User: The target is the RCK C-terminal domain of the putative transport protein PBPRA2144 from Photobacterium profundum.

Target sequence: KEAEEFEVQNGHKKQNLHTLNVAIRNPNLNGLQLKDVPALAEGDIVCSRLKRGEKLHVPRPDTRIETNDLLHLVGAKHALEKARLVIGE

Starting nanobody, numbered sequentially along the chain: EVQLVESGGGLVQAGGSLRLSCVASGISLENLVLAWYRQPPGNERDWVATIFQEKIVYADSVKGRFTVSRDNAKNTLYLQMNSLEPEDTATYYCWDVDNNIWGQGTLVTVSS

Model: The structures, and every verdict on whether binding rises, falls or holds, are computed rather than measured.

User: Is the p.Val33Ser/p.Asp98His variant expected to bind the target more weakly or more strongly than the starting design, our incumbent?

Model: Far more weakly, most likely. In the incumbent, Val33 in CDR1 rests against the target's Ser48 and Val74, while Asp98 in CDR3 forms a salt bridge with its Arg49. The variant has no reliable bound model. Losing the negative charge beside Arg49 is a plausible cause, but neither mutation is isolated.

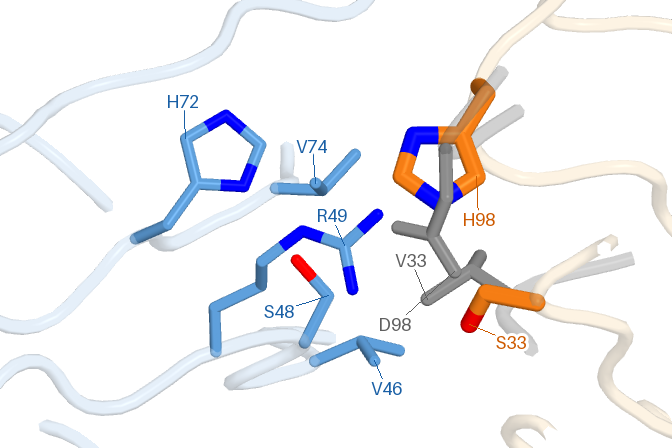
The site of p.Val33Ser/p.Asp98His near target Ser48, Arg49 and Val74, with old side chains gray, new ones orange and target residues blue. Throughout, dashed lines are the polar contacts of just the one model drawn; the text counts only contacts that most of the models share.

User: Does p.Phe52His weaken the interaction?

Model: Yes, it is predicted to weaken it greatly. Phe52 in CDR2 lies on Val46 and Ser48 of a target strand, and with histidine the binder cannot be placed with confidence. The smaller, more polar ring is probably a poor cover for that surface.

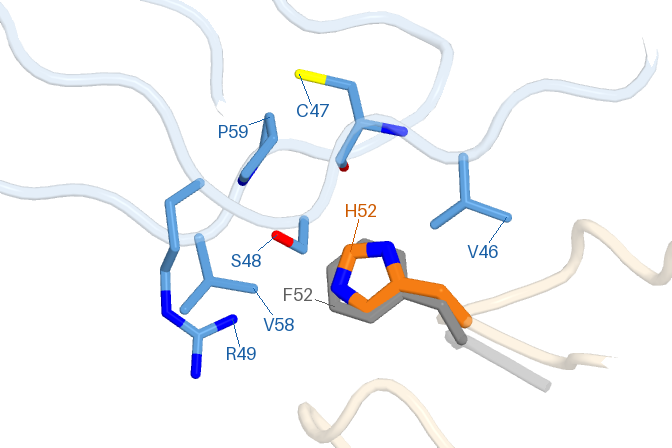
Close-up of p.Phe52His with target Val46, Ser48 and Val58.

User: Could p.Val33Ile/p.Ala35Pro weaken it?

Model: Yes, it likely weakens it severely. Both positions are in CDR1, where Val33 meets the target's Ser48 and Val74, and Ala35 just grazes its Leu17. No dependable complex emerges. Isoleucine may crowd the interface, or proline, which lacks a backbone NH, may disturb the nanobody's own structure.

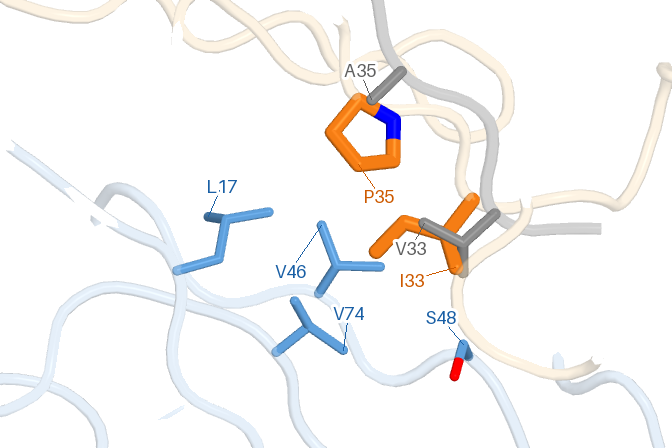
Close-up of p.Val33Ile/p.Ala35Pro with target Leu17, Ser48 and Val74.

User: With p.Ala35Ile/p.Thr50Ser, would the binder hold the target more firmly?

Model: No, much less firmly, according to the prediction. Ala35 and CDR2's Thr50 both face the target's Leu17, with Thr50 making the fuller contact. The mutations add bulk at 35 and remove a methyl at 50. The resulting pose is too uncertain to show which matters.

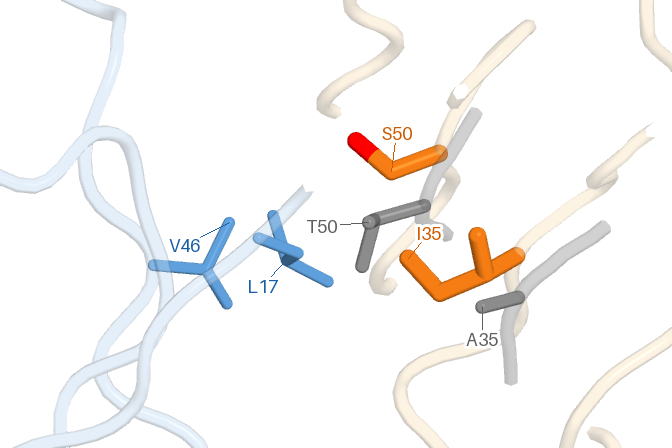
Close-up of p.Ala35Ile/p.Thr50Ser with target Leu17 and Val46.

User: What is the expected binding outcome of p.Asn31Gly?

Model: Probably diminished binding. Asn31 in CDR1 leans on the target's Val58 and hydrogen-bonds through its backbone to Arg49. Glycine loses both interactions and only skims Arg49. Even a backbone bond can depend on the side chain, perhaps here because glycine leaves the loop too flexible.

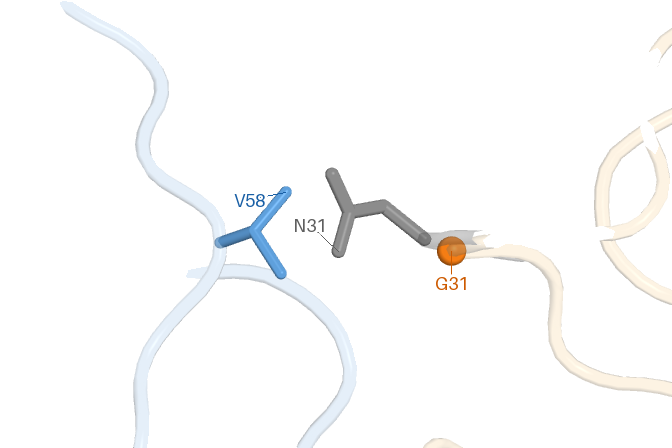
Close-up of p.Asn31Gly with target Val58.

User: Would p.Leu32Asn make the predicted binding weaker or stronger?

Model: Stronger, most likely. Leu32 in CDR1 hardly reaches the target's Arg49, whereas asparagine hydrogen-bonds to it. An amide oxygen can accept a bond from arginine, which leucine's hydrocarbon side chain cannot. The neighboring Val33 also gains contact with the target's Val46. This variant becomes the incumbent.

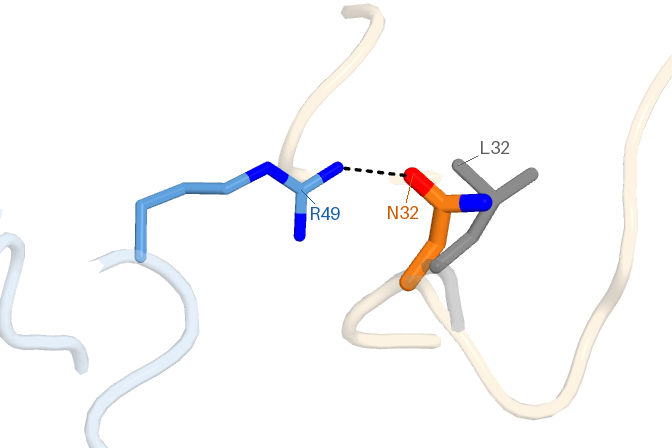
Close-up of p.Leu32Asn with target Arg49.

User: Does p.Asn31Gln/p.Phe52Leu/p.Glu54Asp weaken the interaction?

Model: Yes, the predicted interaction is far weaker, and no trustworthy pose remains. In the incumbent, Asn31 engages the target's Arg49 and Val58, Phe52 covers its Val46 and Ser48, and Glu54 in CDR2 has no lasting contact. The histidine result makes losing Phe52 a suspect, although the mutations cannot be separated.

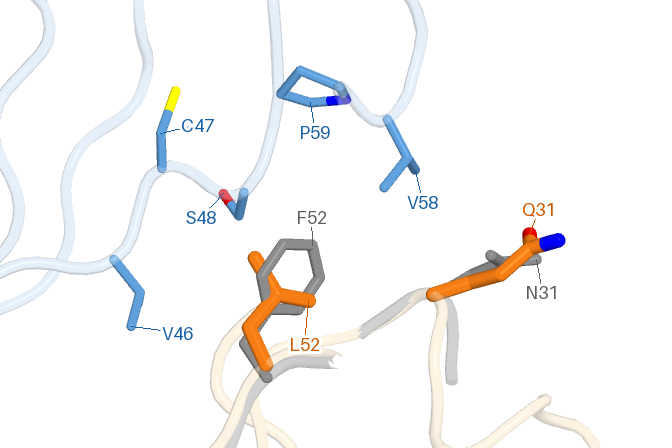
Close-up of p.Phe52Leu and p.Asn31Gln with target Val46, Ser48 and Val58.

User: Could p.Phe52Asn/p.Gln53Arg/p.Ala59Gly, all in CDR2, weaken it?

Model: Yes, it likely weakens it a great deal. Asn52 keeps the contact with the target's Val46 and bonds to the Cys47 backbone, but leaves Ser48. Gln53's hydrogen bond to the target's Pro59 backbone disappears, and Arg53 sits near the target's Arg60, where like charges may repel. Position 59 only brushes the target's Gln15 either way.

Elsewhere, the binder's Asp46 loses a salt bridge to Lys14. New contacts from its Tyr37 and Asn43 apparently do not compensate.

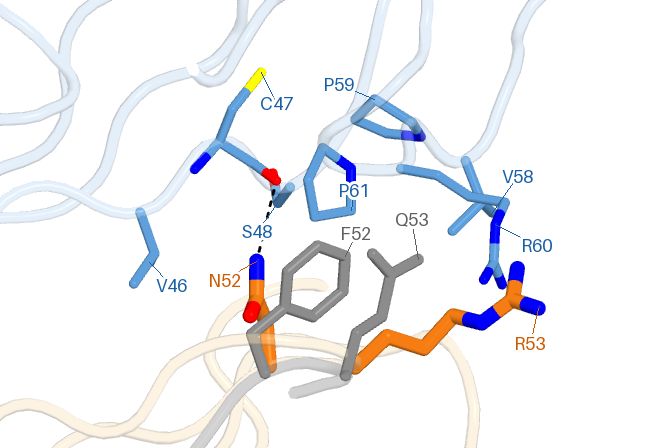
Close-up of p.Phe52Asn and p.Gln53Arg with target Val46, Cys47, Pro59 and Arg60.

User: Would p.Thr50Ile/p.Phe52Trp give a firmer hold?

Model: No, the predicted hold is much looser. Thr50 sits against the target's Leu17 and Phe52 against its Val46 and Ser48. With both enlarged, the binding position becomes uncertain. Tryptophan may be too bulky there, though isoleucine could share the blame.

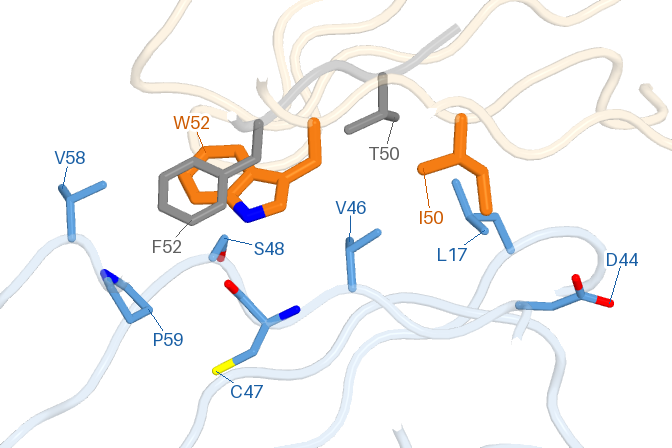
Close-up of p.Thr50Ile/p.Phe52Trp with target Leu17, Val46 and Ser48.

User: What should we expect from p.Ser28Thr?

Model: Probably unchanged binding. Neither serine nor threonine at this CDR1 position makes a consistent contact with the target, so the added methyl has little to act on. The incumbent keeps Ser28.

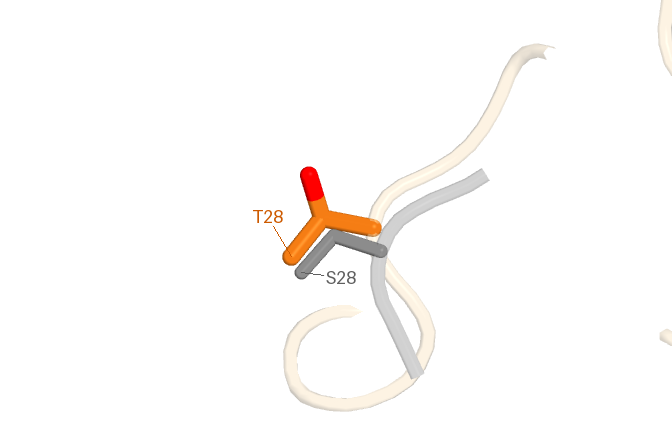
Close-up of p.Ser28Thr, with no target residue near enough to be drawn.

User: Is the p.Thr50Leu/p.Val57Phe/p.Val97Phe variant predicted to bind more weakly or more strongly?

Model: More strongly, most likely, and it becomes the incumbent. Leu50 reaches the target's Val46 as well as Leu17. In CDR2, Val57 meets only the target's Asp44, while Phe57 adds Leu17, Ile45 and Gly75. In CDR3, Phe97 extends valine's contact with Val74 to Leu17 and Thr19.

The binder's Lys55 also gains bonds to the backbone of Ala41 and Gly43, although its Val33 leaves Val46 and Val74, and its Tyr37 loses a bond to Asn16. The larger nonpolar side chains plausibly cover the hydrophobic patch around Leu17 better, but the credit belongs to the set.

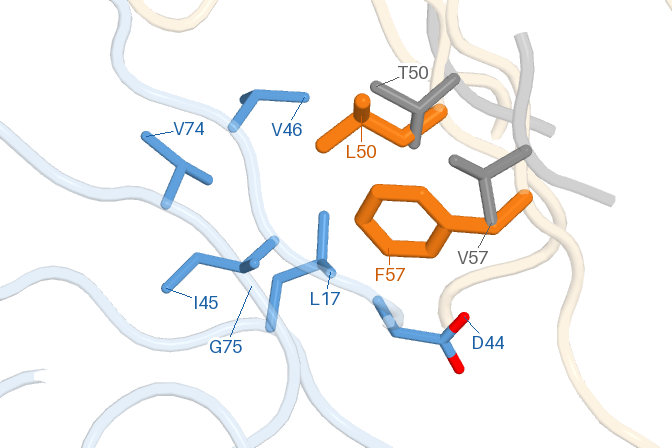
Close-up of p.Val57Phe and p.Thr50Leu with target Leu17, Asp44, Ile45 and Val46.

User: Does p.Asn31Asp/p.Val33Ala weaken the interaction?

Model: No, it is predicted to tighten, and both mutations join the incumbent. Asp31 keeps asparagine's contacts with the target's Arg49 and Val58. Ala33 trades valine's contact with Ser48 for light touches on Val46, Ser48 and Val74. The binder's Asp98 gains a hydrogen bond to Ser48, while its Phe57 slips off Leu17 and Gly75.

The contacts alone do not clearly explain the gain. A negative charge may suit the nearby Arg49 and Arg60, or alanine may leave the surfaces room to settle.

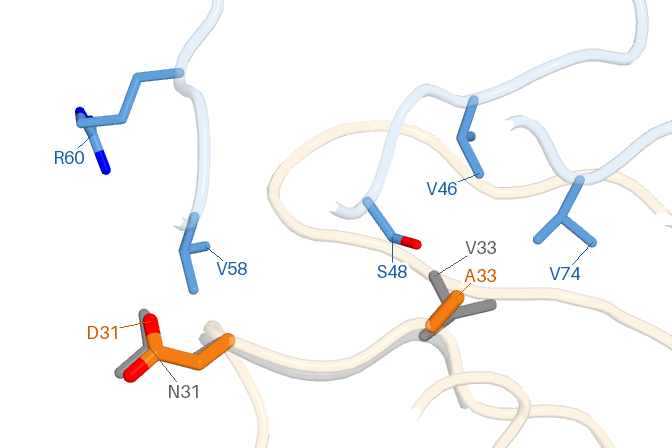
Close-up of p.Asn31Asp/p.Val33Ala with target Ser48, Val58, Arg60 and Val74.

User: Could p.Asn32Leu weaken it?

Model: Yes, it likely does. Restoring leucine removes the hydrogen bond to the target's Arg49 and leaves only a faint touch. The binder's Glu44 also loses its salt bridge to Lys14, and its Lys55 loses the bonds to Ala41 and Gly43. The predictions thus favor Asn32 in both backgrounds.

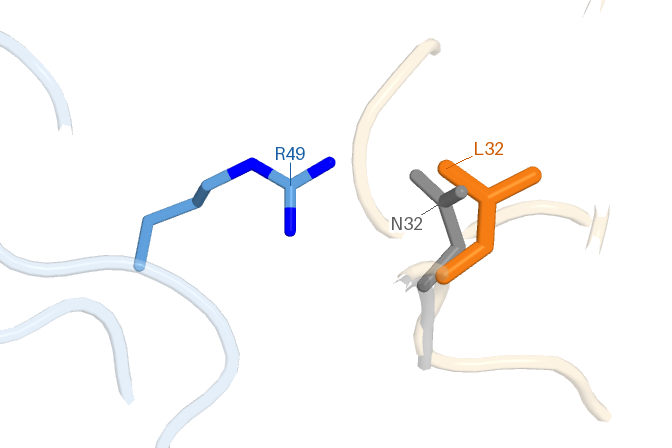
Close-up of p.Asn32Leu with target Arg49.

User: With p.Leu50Ile, would the binder hold on more firmly?

Model: No, it is expected to hold less firmly. Both isomers touch the target's Leu17, but isoleucine meets Val74 instead of Val46. The binder's Phe52, Lys55 and Asp60 pick up contacts, yet the variant still trails. Shape seems to matter: isoleucine, like the original threonine, branches close to the backbone and misses Val46.

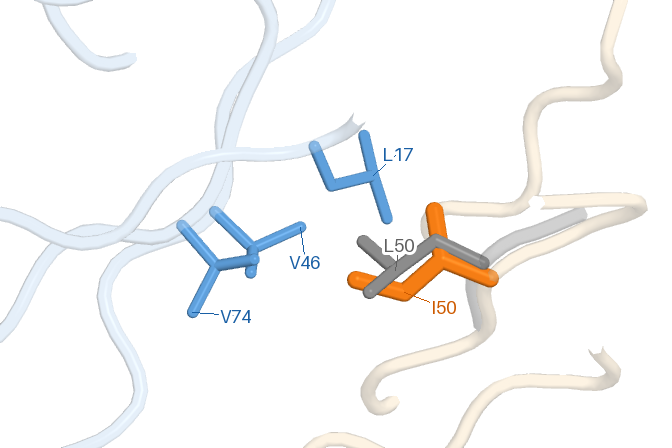
Close-up of p.Leu50Ile with target Leu17, Val46 and Val74.

User: What is the expected outcome of p.Asp31Tyr/p.Phe57Leu?

Model: Probably reduced binding. Tyr31 preserves the contacts with the target's Arg49 and Val58 but has no negative charge. Leu57 stays on the target's Asp44 and loses Ile45. The binder's Lys55 gives up its bond to Ala41, while its Phe52 gains Cys47. Either the lost charge or the lost ring could be responsible.

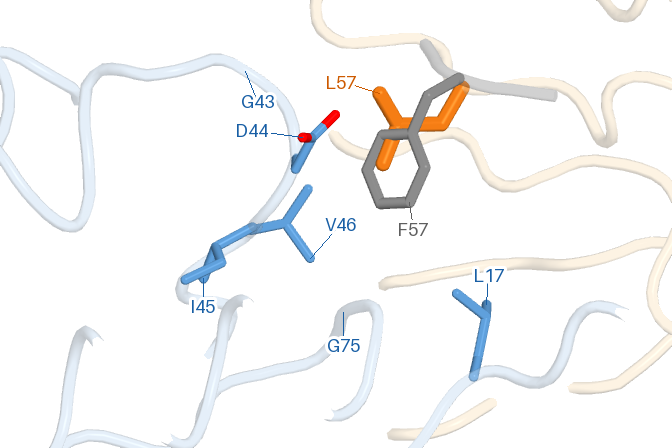
Close-up of p.Phe57Leu with target Asp44, Ile45 and Val46.

User: Would p.Phe97Thr make the modelled binding weaker or stronger?

Model: Probably neither; the predictions are roughly equal. Threonine keeps the target's Val74 but gives up Leu17 and Thr19. The binder's Asp46 loses its salt bridge to Lys14, and its Lys55 loses the bonds to Ala41 and Gly43. Meanwhile, framework Tyr37 gains hydrogen bonds to the target's Asn16 and Leu17 backbone, which may offset those losses. The ring looks dispensable, though the incumbent retains it.

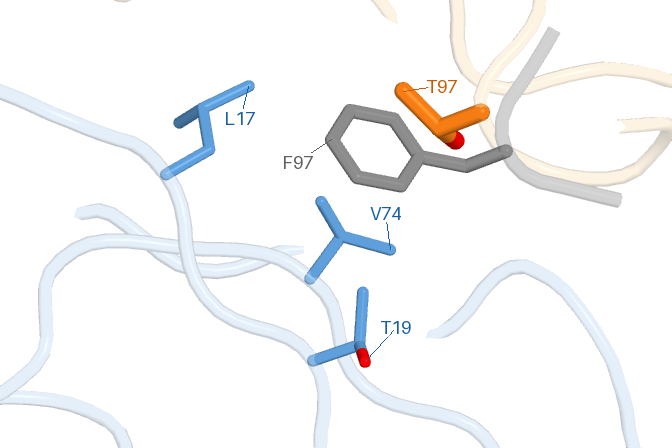
Close-up of p.Phe97Thr with target Leu17, Thr19 and Val74.

User: Which design is best overall?

Model: The one from step twelve, carrying p.Asn31Asp/p.Leu32Asn/p.Val33Ala/p.Thr50Leu/p.Val57Phe/p.Val97Phe. It is predicted to bind far better than the starting nanobody, and its interface is modelled with confidence.

Final sequence: EVQLVESGGGLVQAGGSLRLSCVASGISLEDNALAWYRQPPGNERDWVALIFQEKIFYADSVKGRFTVSRDNAKNTLYLQMNSLEPEDTATYYCWDFDNNIWGQGTLVTVSS

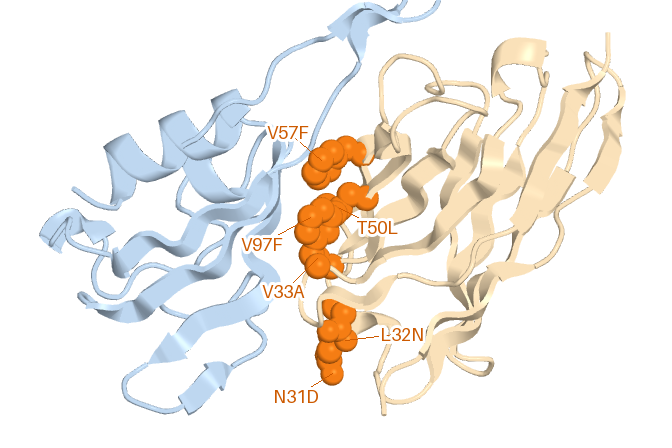
The whole final complex, with the target pale blue, the binder pale orange and side chains that differ from the start shown as orange spheres.

User: What does this target want from a binder?

Model: The predictions favor nonpolar cover for the target's Leu17, Ile45, Val46 and Val74, with polar partners around it. On the binder, that means Phe52 over Val46 and Ser48, leucine rather than isoleucine at 50, and probably Phe57 against Asp44 and Ile45. Position 97 accepts phenylalanine or threonine.

Around the target's Arg49, they favor hydrogen-bond acceptors and negative charge: Asn32, which has the clearest support, Asp98 and Asp31, the last adopted together with a small Ala33. Gln53 and Lys55 bond to the target's backbone. In the framework, Glu44 and Asp46 pair with the target's Lys14, while Trp47 and Asp60 meet its Gln15.

The predictions argue against glycine at 31, leucine at 32 and replacing Phe52, since every variant lacking it fares far worse. Arginine at 53, histidine at 98, and proline or isoleucine at 35 also warrant caution, though each appears only alongside other mutations.